# A nanobody against a viral glycosyltransferase

The surface covered by this nanobody lay near the N terminus of a glycosyltransferase from a viral metagenome. It comprised a helix with both charged and nonpolar side chains, a neighbouring strand and several acidic loops.

Target sequence (possibly a single domain): MNITIGIMSHEPGELLERCLKSLIDIDAGVPYELKLQLTPGTNPENWNRLFAKCNGDLVCMLEDDTAALRPMWLKSLVDTMLRFPDCGLVMPVETKDGIRPDPGFVPWLNKTSQVIQTFGFCNLIRKGIDLKADENLTYFVDIDLAYQIQQANWKCYCNGHVQMLHGATQGRLSNASDIIEKQREDREYLAKKWSLQDAQA

Starting nanobody: EVQLVESGGGLVQAGGSLRLFCAASGFTVSSYAMAWLRQAPGKRREWVALILRAGVTFYADSVKDRFTISRDNAKNTVSLQMNSLKPEDTAIYFCARGDKGGGALWGQGTQVTVSS

Backbone model:
């Protein structure tokens, strides 16, 4: 079974260096091919380019603000994929300080759980699933991909025994009115795409 | 002022070699990740080579074993040695400095044309 780690970055920087150094310094526990996508472009465009050039049977898609923390992290995710034959995607839990899990992941700690929505910072995915990041989206690309996996009759899991550092990018973008409006538009788009029933008109 | 200026582009026959240079001013190249990217006509910009602060290098598969990124700290430059050039290497080549909280920086680019 061949494994690829793919890393997306819109621009090289300190977080990408941290990500790459962590892969050099921390034994993933399995051999892997490394692919980089370091071009300017939208998130879904770069996701699609990267995914297409990853040659493994399993592809670990990493955001550049993620870092490995413990030996055997990738082996543990691969073992989840092998233990659950219906697993199309497995993710670890996030920590922002390398010590404590993010509060939003506490329900999944120290166990392996099926999940309906995923976070895109670190996803081990079966390459054979016909996936395409939706280029109409700026935000919630990870949620859209999780629904595509489930539409293809695969399941998503969280392996709460694995933690990865996910450093927040310092960004004025998180509070800009353009970001808030685009997030609202993308949320409405996703609800329509996946027929998620909300308020009636 | 913080600047990146690429040079060394030109016309070369397939199988030939060319060396690109990126002169940095206003900052020290060894303090940042530095990269080369390229954009061919009608195609999206793609990365070519990366050198980290510690000197570790990474290359796109299409150029691995043919191109070499390096830096000269005394001259404050980054270079790209390009060997065994192919027509598909024809592009505008850009030097880039990685983001360290002050924003990423790109140069204006230098044209490389590889004739068959």

All structures and binding effects described here came from computation, with no experimental measurement. Numbering runs sequentially along each chain and follows no antibody scheme. Every substitution was made in the binder, and each step was compared with the working design, the best up to that point.

## CDR2 and the base of CDR3

The first step changed Arg53 to Asn in CDR2 and Arg97 to Lys in CDR3, and predicted binding was reduced. Neither this variant nor the starting design could be placed reliably on the target, so contacts offered no explanation.

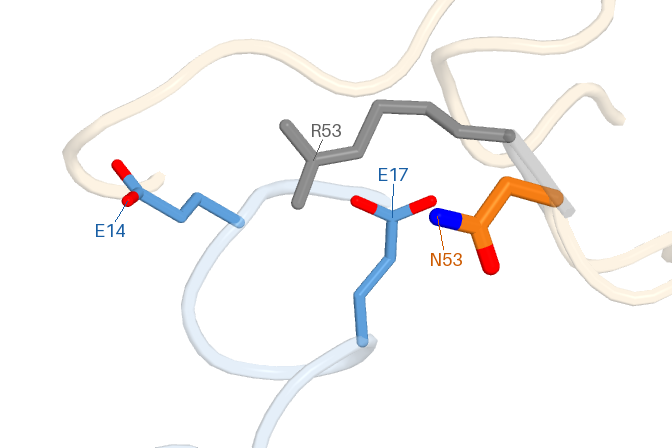
Arg53 to Asn with target Glu14 and Glu17; close-ups show the old side chain in gray, the new one in orange and target residues in blue. Here and below, any dashes link polar atoms that lie close in one sampled model; the description keeps to bonds found in a majority of the models.

Leu52 to Glu with Arg97 to His lowered computed binding. The pair made the binder more negative, but its position on the target remained uncertain.

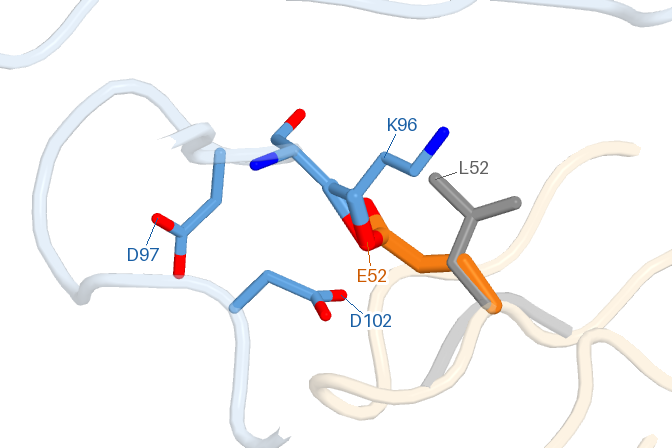
Leu52 to Glu with target Lys96, Asp97 and Asp102, the old binder overlaid on the new pose.

For Leu50 to Ile with Arg53 to Tyr, the predicted effect was negative. A branched side chain and an aromatic ring entered CDR2 without yielding a dependable model.

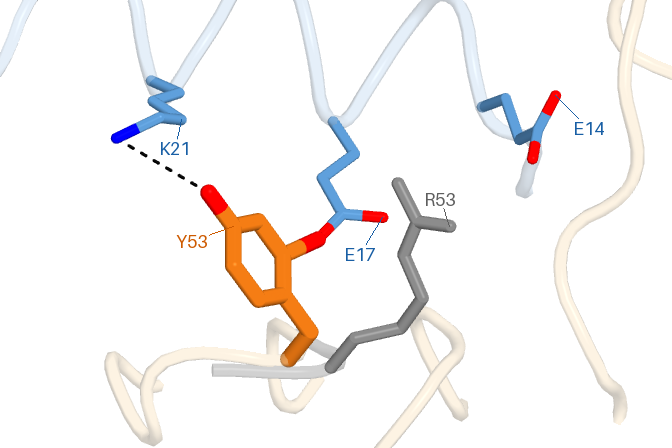
Arg53 to Tyr with target Glu14, Glu17 and Lys21.

Leu50 to Thr together with Val56 to Thr was predicted to be damaging. Both made CDR2 more polar, and the binding mode stayed unresolved.

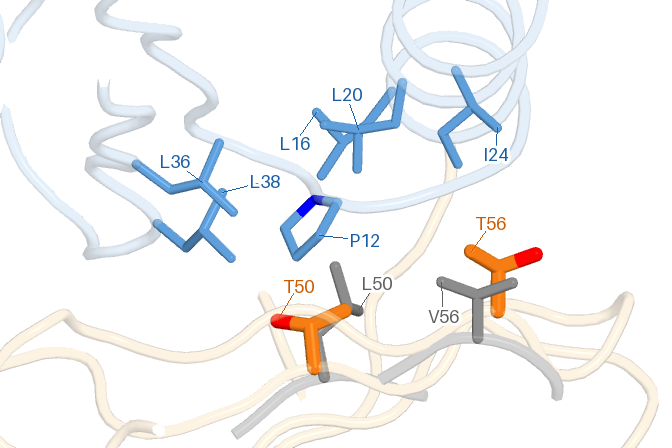
Leu50 to Thr and Val56 to Thr with target Leu16, Leu20, Ile24, Leu36 and Leu38.

Leu50 to Tyr, made alone, was expected to reduce affinity. The larger ring brought no trustworthy placement from which to read a cause.

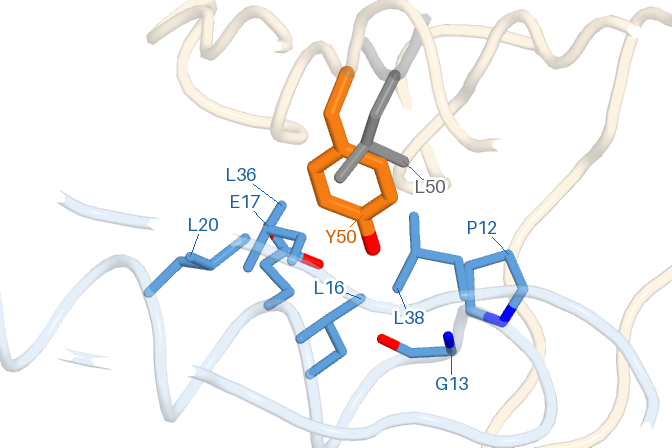
Leu50 to Tyr with target Pro12, Leu16, Leu20, Leu36 and Leu38.

With Leu50 to Gln and Leu52 to Phe, computed binding went down, again without interpretable contacts. The starting sequence was still the working design.

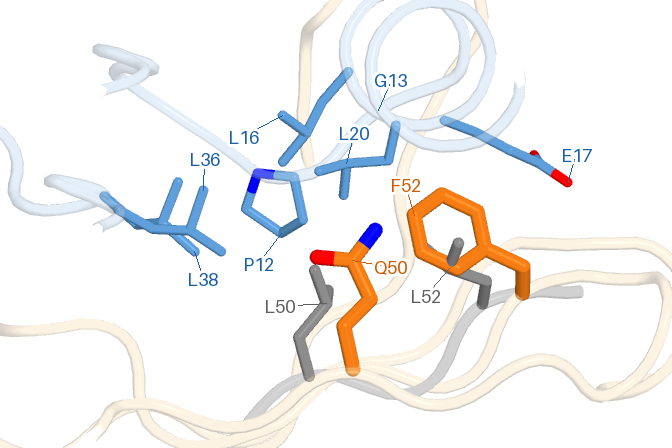
Leu50 to Gln and Leu52 to Phe with target Leu16, Glu17, Leu20 and Leu36.

## The middle of CDR3

Gly102 to Arg improved predicted binding and was carried forward. The complex could now be modelled with confidence, although the arginine made no consistent contact with the target. Attraction to the acidic surface, or reduced flexibility in a glycine-rich loop, may have contributed.

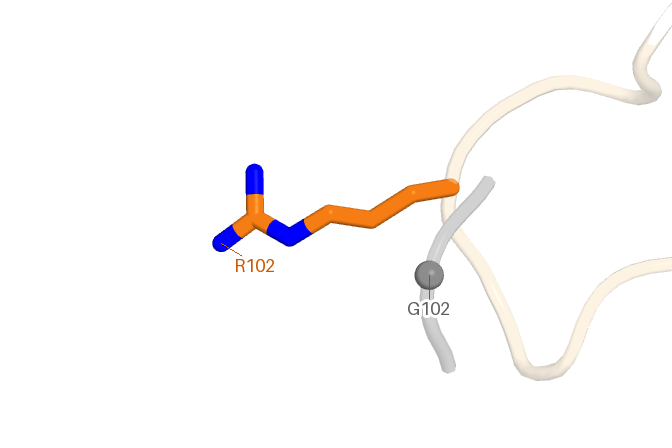
Gly102 to Arg, with the old binder overlaid on the new pose and no target residue near enough to draw.

## CDR1 and CDR2 along the target helix

Leu52 to Ile with Arg53 to Lys was predicted to be advantageous, and both were kept. Leu52 had rested against target Glu17 and Leu20, whereas isoleucine reached only Glu17. Lys53 retained the packing and backbone hydrogen bond to target Glu17, but gave up arginine's salt bridges to target Glu14 and Glu17. These losses did not explain the gain, and neither substitution could be credited alone.

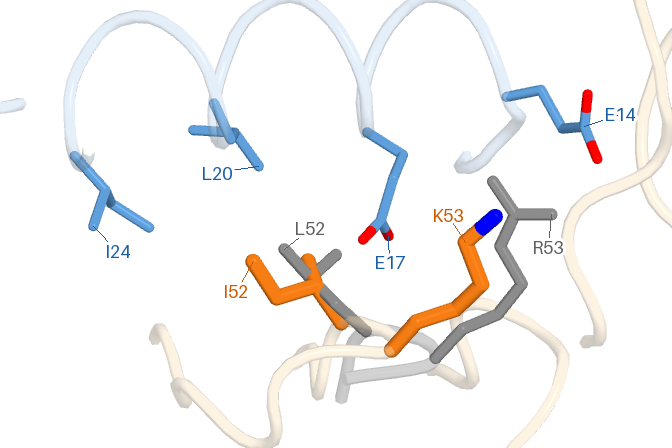
Arg53 to Lys and Leu52 to Ile with target Glu14, Glu17, Leu20 and Ile24.

Ala54 to Glu left predicted binding essentially unchanged and was not adopted. Alanine had only grazed target Glu17 and Lys21. Glutamate lay against Lys21 but brought its negative charge near Glu17, so the two effects may have cancelled.

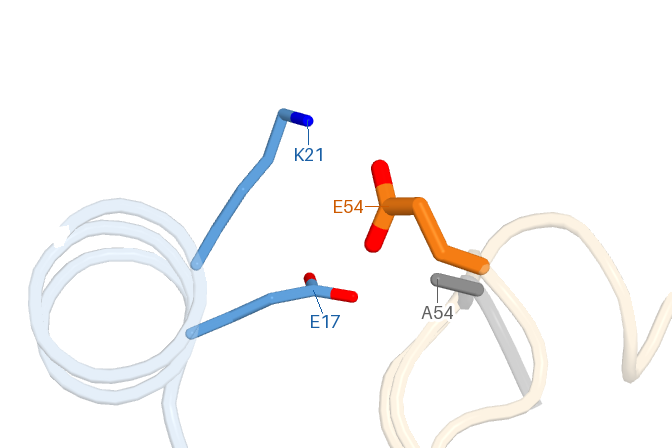
Ala54 to Glu with target Glu17 and Lys21.

Ala33 to Leu, in CDR1, raised computed binding greatly and joined the working design. Where alanine had hardly reached target Glu17, leucine packed against both that residue and target Pro12. Elsewhere, binder Phe58 traded target Leu36 for Ile24, binder Gly101 gained a main-chain hydrogen bond with target Leu15, and binder Arg102 met target Asp65. The larger nonpolar side chain probably filled a gap and helped seat the neighbouring loops.

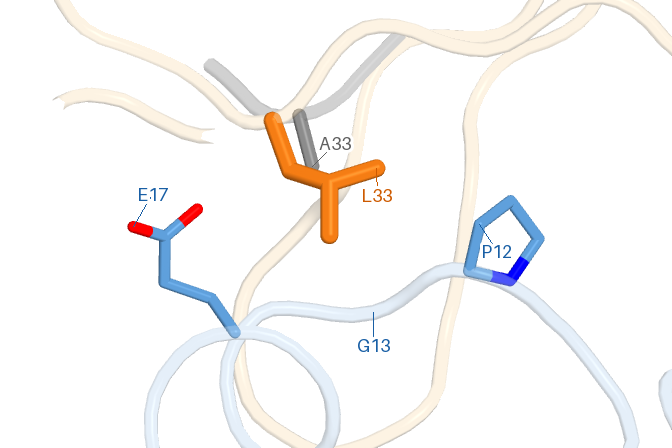
Ala33 to Leu with target Pro12, Gly13 and Glu17.

Ile52 to Leu with Asp99 to Glu in CDR3 was predicted to be tolerated, with no clear gain, and was set aside. Position 52 stayed on target Glu17 and exchanged target Lys21 for Leu20. Glu99 kept the hydrogen bond to target Glu14, which joined the backbones and so need not have depended on side-chain length.

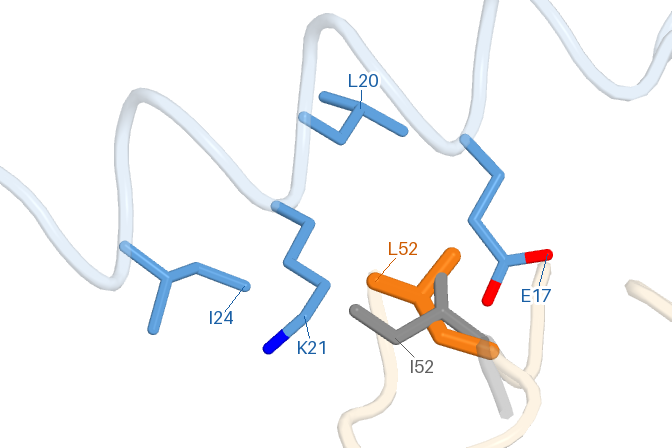
Ile52 to Leu with target Glu17, Leu20, Lys21 and Ile24.

Leu33 to Val with Arg102 to Val was expected to reduce affinity sharply. The shorter Val33 touched target Glu17 but no longer Pro12. In the working design, Arg102 had formed salt bridges with target Asp64 and Asp65, which valine could not replace. Binder Arg44 and Arg45 also left target Thr39 and Pro40. Either substitution, or both, could have driven the decline.

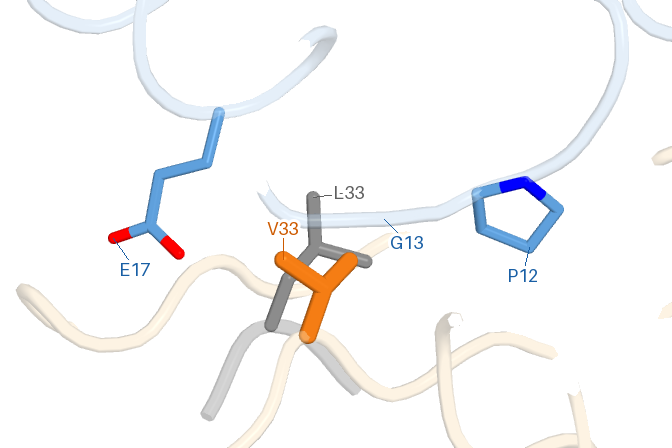
Leu33 to Val with target Pro12, Gly13 and Glu17.

Ile52 to Leu, this time with Val56 to Arg, improved predicted binding, and both were carried forward. Leucine again swapped target Lys21 for Leu20, a more nonpolar partner. Arg56 leaned on target Ile24 as valine had, presumably through its hydrocarbon stem. Since the earlier pair containing Leu52 had been neutral in the predictions, the arginine may have mattered, but it was never tested alone.

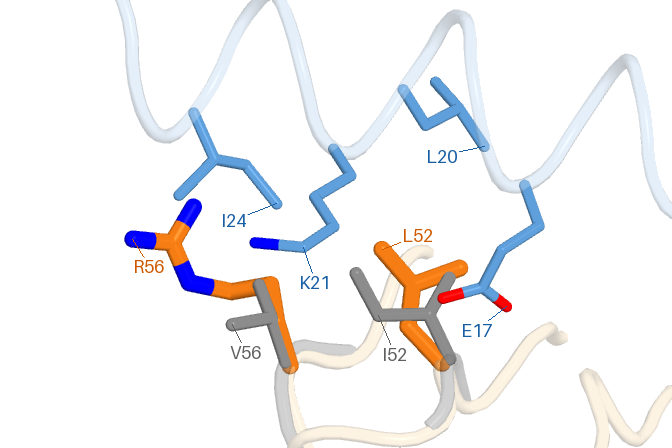
Ile52 to Leu and Val56 to Arg with target Glu17, Leu20, Lys21 and Ile24.

## The loops beside the helix

For Ala35 to Gly in CDR1, the predicted effect was strongly negative. Alanine's methyl group had sat against target Pro12, and glycine had no lasting contact. Binder Trp106 also lost Pro12 and binder Ala104 lost its packing on target Glu11, although binder Leu50 gained target Leu38. The methyl seemed to support a snug fit around the proline.

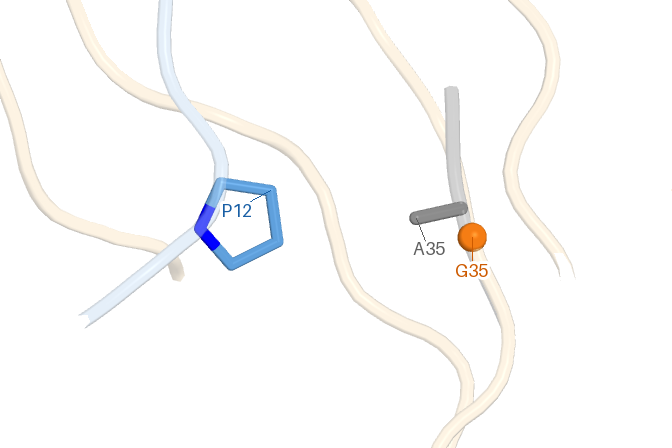
Ala35 to Gly with target Pro12.

Computed binding fell with Asp99 to Gly and Gly103 to Arg. Gly99 kept the backbone bond to target Glu14 and added one to Pro12, while Arg103, like the glycine before it, only brushed the target. However, binder Gly101 lost its backbone bonds to target Glu14 and Leu15, and Arg102 lost its salt bridge to target Asp64. Moving a glycine within CDR3 may have reshaped the loop.

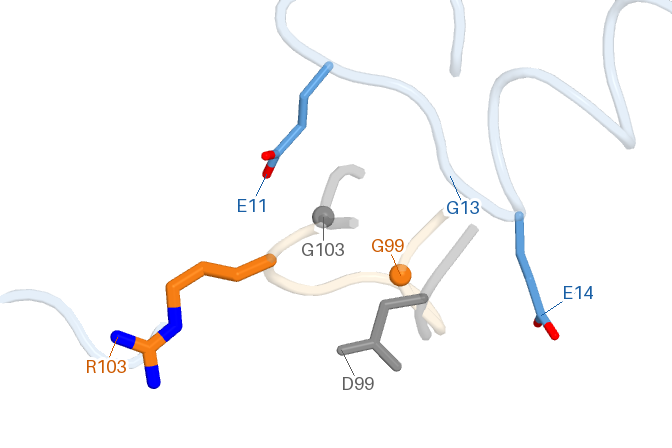
Asp99 to Gly and Gly103 to Arg with target Glu11, Gly13 and Glu14.

Arg102 to Gln reduced predicted binding. The neutral amide did not hold target Asp64 or Asp65 as arginine had. Binder Gly101 also lost its bond to target Glu14, and binder Asp99 came close to the similarly charged target Glu11, suggesting that the loop had shifted.

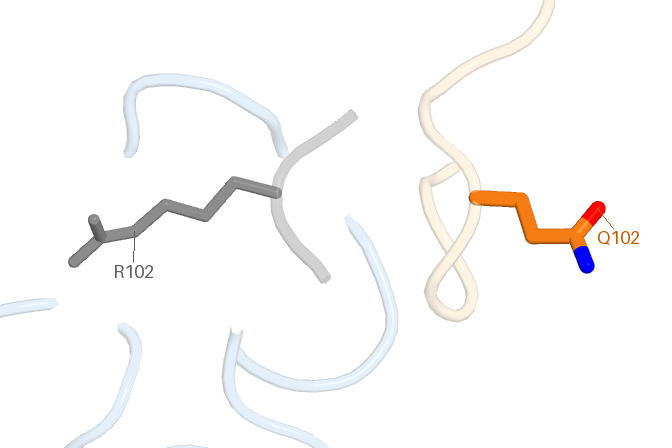
Arg102 to Gln, with the old binder overlaid on the new pose and no target residue close enough to show.

Arg102 to Lys was predicted to be damaging. Lysine preserved the charge yet made no stable contact with the target aspartates, and a new contact between binder Leu33 and target Leu16 did not compensate. Arginine's longer reach and broad, hydrogen-bonding guanidinium group therefore appeared to matter beyond charge alone.

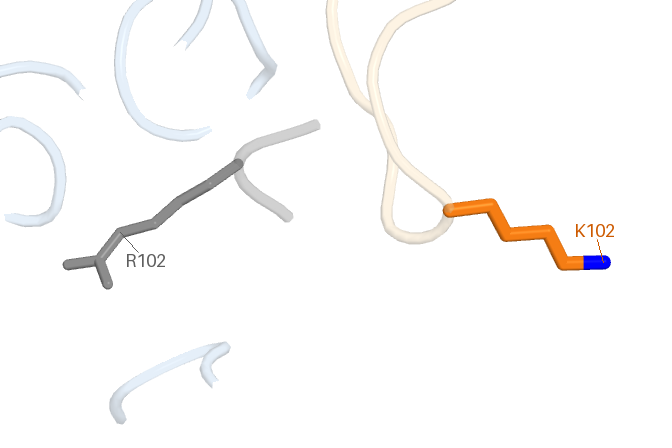
Arg102 to Lys, with the old binder overlaid on the new pose and no target residue within drawing range.

## The Leu20 face of the helix

With Leu52 to Trp, computed binding dropped steeply. Leucine had fitted against target Glu17 and Leu20, whereas the tryptophan variant could not be positioned reliably. The indole ring was probably too bulky for this spot.

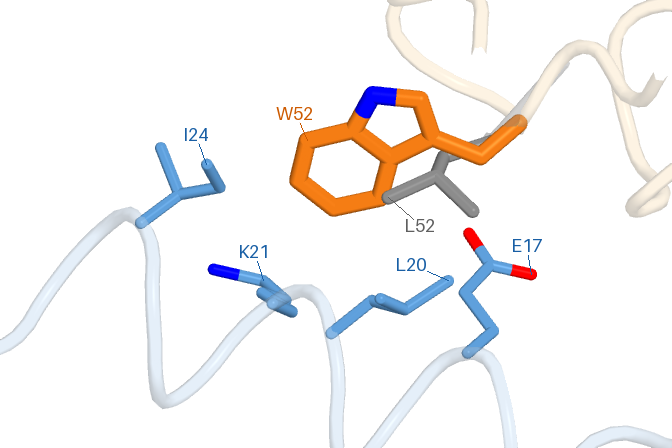
Leu52 to Trp with target Glu17, Leu20, Lys21 and Ile24.

## What the target favored

The best design carried Ala33 to Leu, Arg53 to Lys, Val56 to Arg and Gly102 to Arg, with position 52 back at leucine. Its predicted binding was far better than at the start, and its interface was modelled with confidence.

Final nanobody: EVQLVESGGGLVQAGGSLRLFCAASGFTVSSYLMAWLRQAPGKRREWVALILKAGRTFYADSVKDRFTISRDNAKNTVSLQMNSLKPEDTAIYFCARGDKGRGALWGQGTQVTVSS

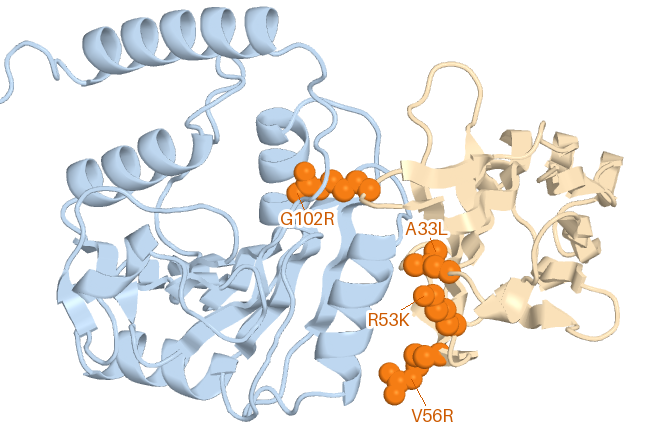
The final complex, with the target in pale blue, the binder in pale orange and side chains that differ from the start as orange spheres.

The predictions favored close nonpolar packing around target Pro12, supplied by binder Leu33 and Ala35 with Ala104 and Trp106 alongside. Along the target helix, they favored a medium aliphatic side chain at binder position 52, with Lys53 against target Glu17 and Arg56 and Phe58 against target Ile24. In CDR3, they favored arginine at 102 to bridge target Asp64 and Asp65, and a loop shape that let binder Asp99 and Gly101 bond to the target backbone at Glu14 and Leu15.

Framework contacts, never varied, completed the modelled interface: binder Trp47 on target Leu36 and Leu38, binder Asp61 paired with target Lys35, and binder Arg44 and Arg45 on target Thr39 and Pro40.

The predictions argued against glycine at binder position 35, tryptophan at 52, and lysine or glutamine at 102. Designs that shortened position 33 or moved a CDR3 glycine also fared worse, though only as parts of pairs, and an acid at 54 beside target Glu17 offered no computed benefit.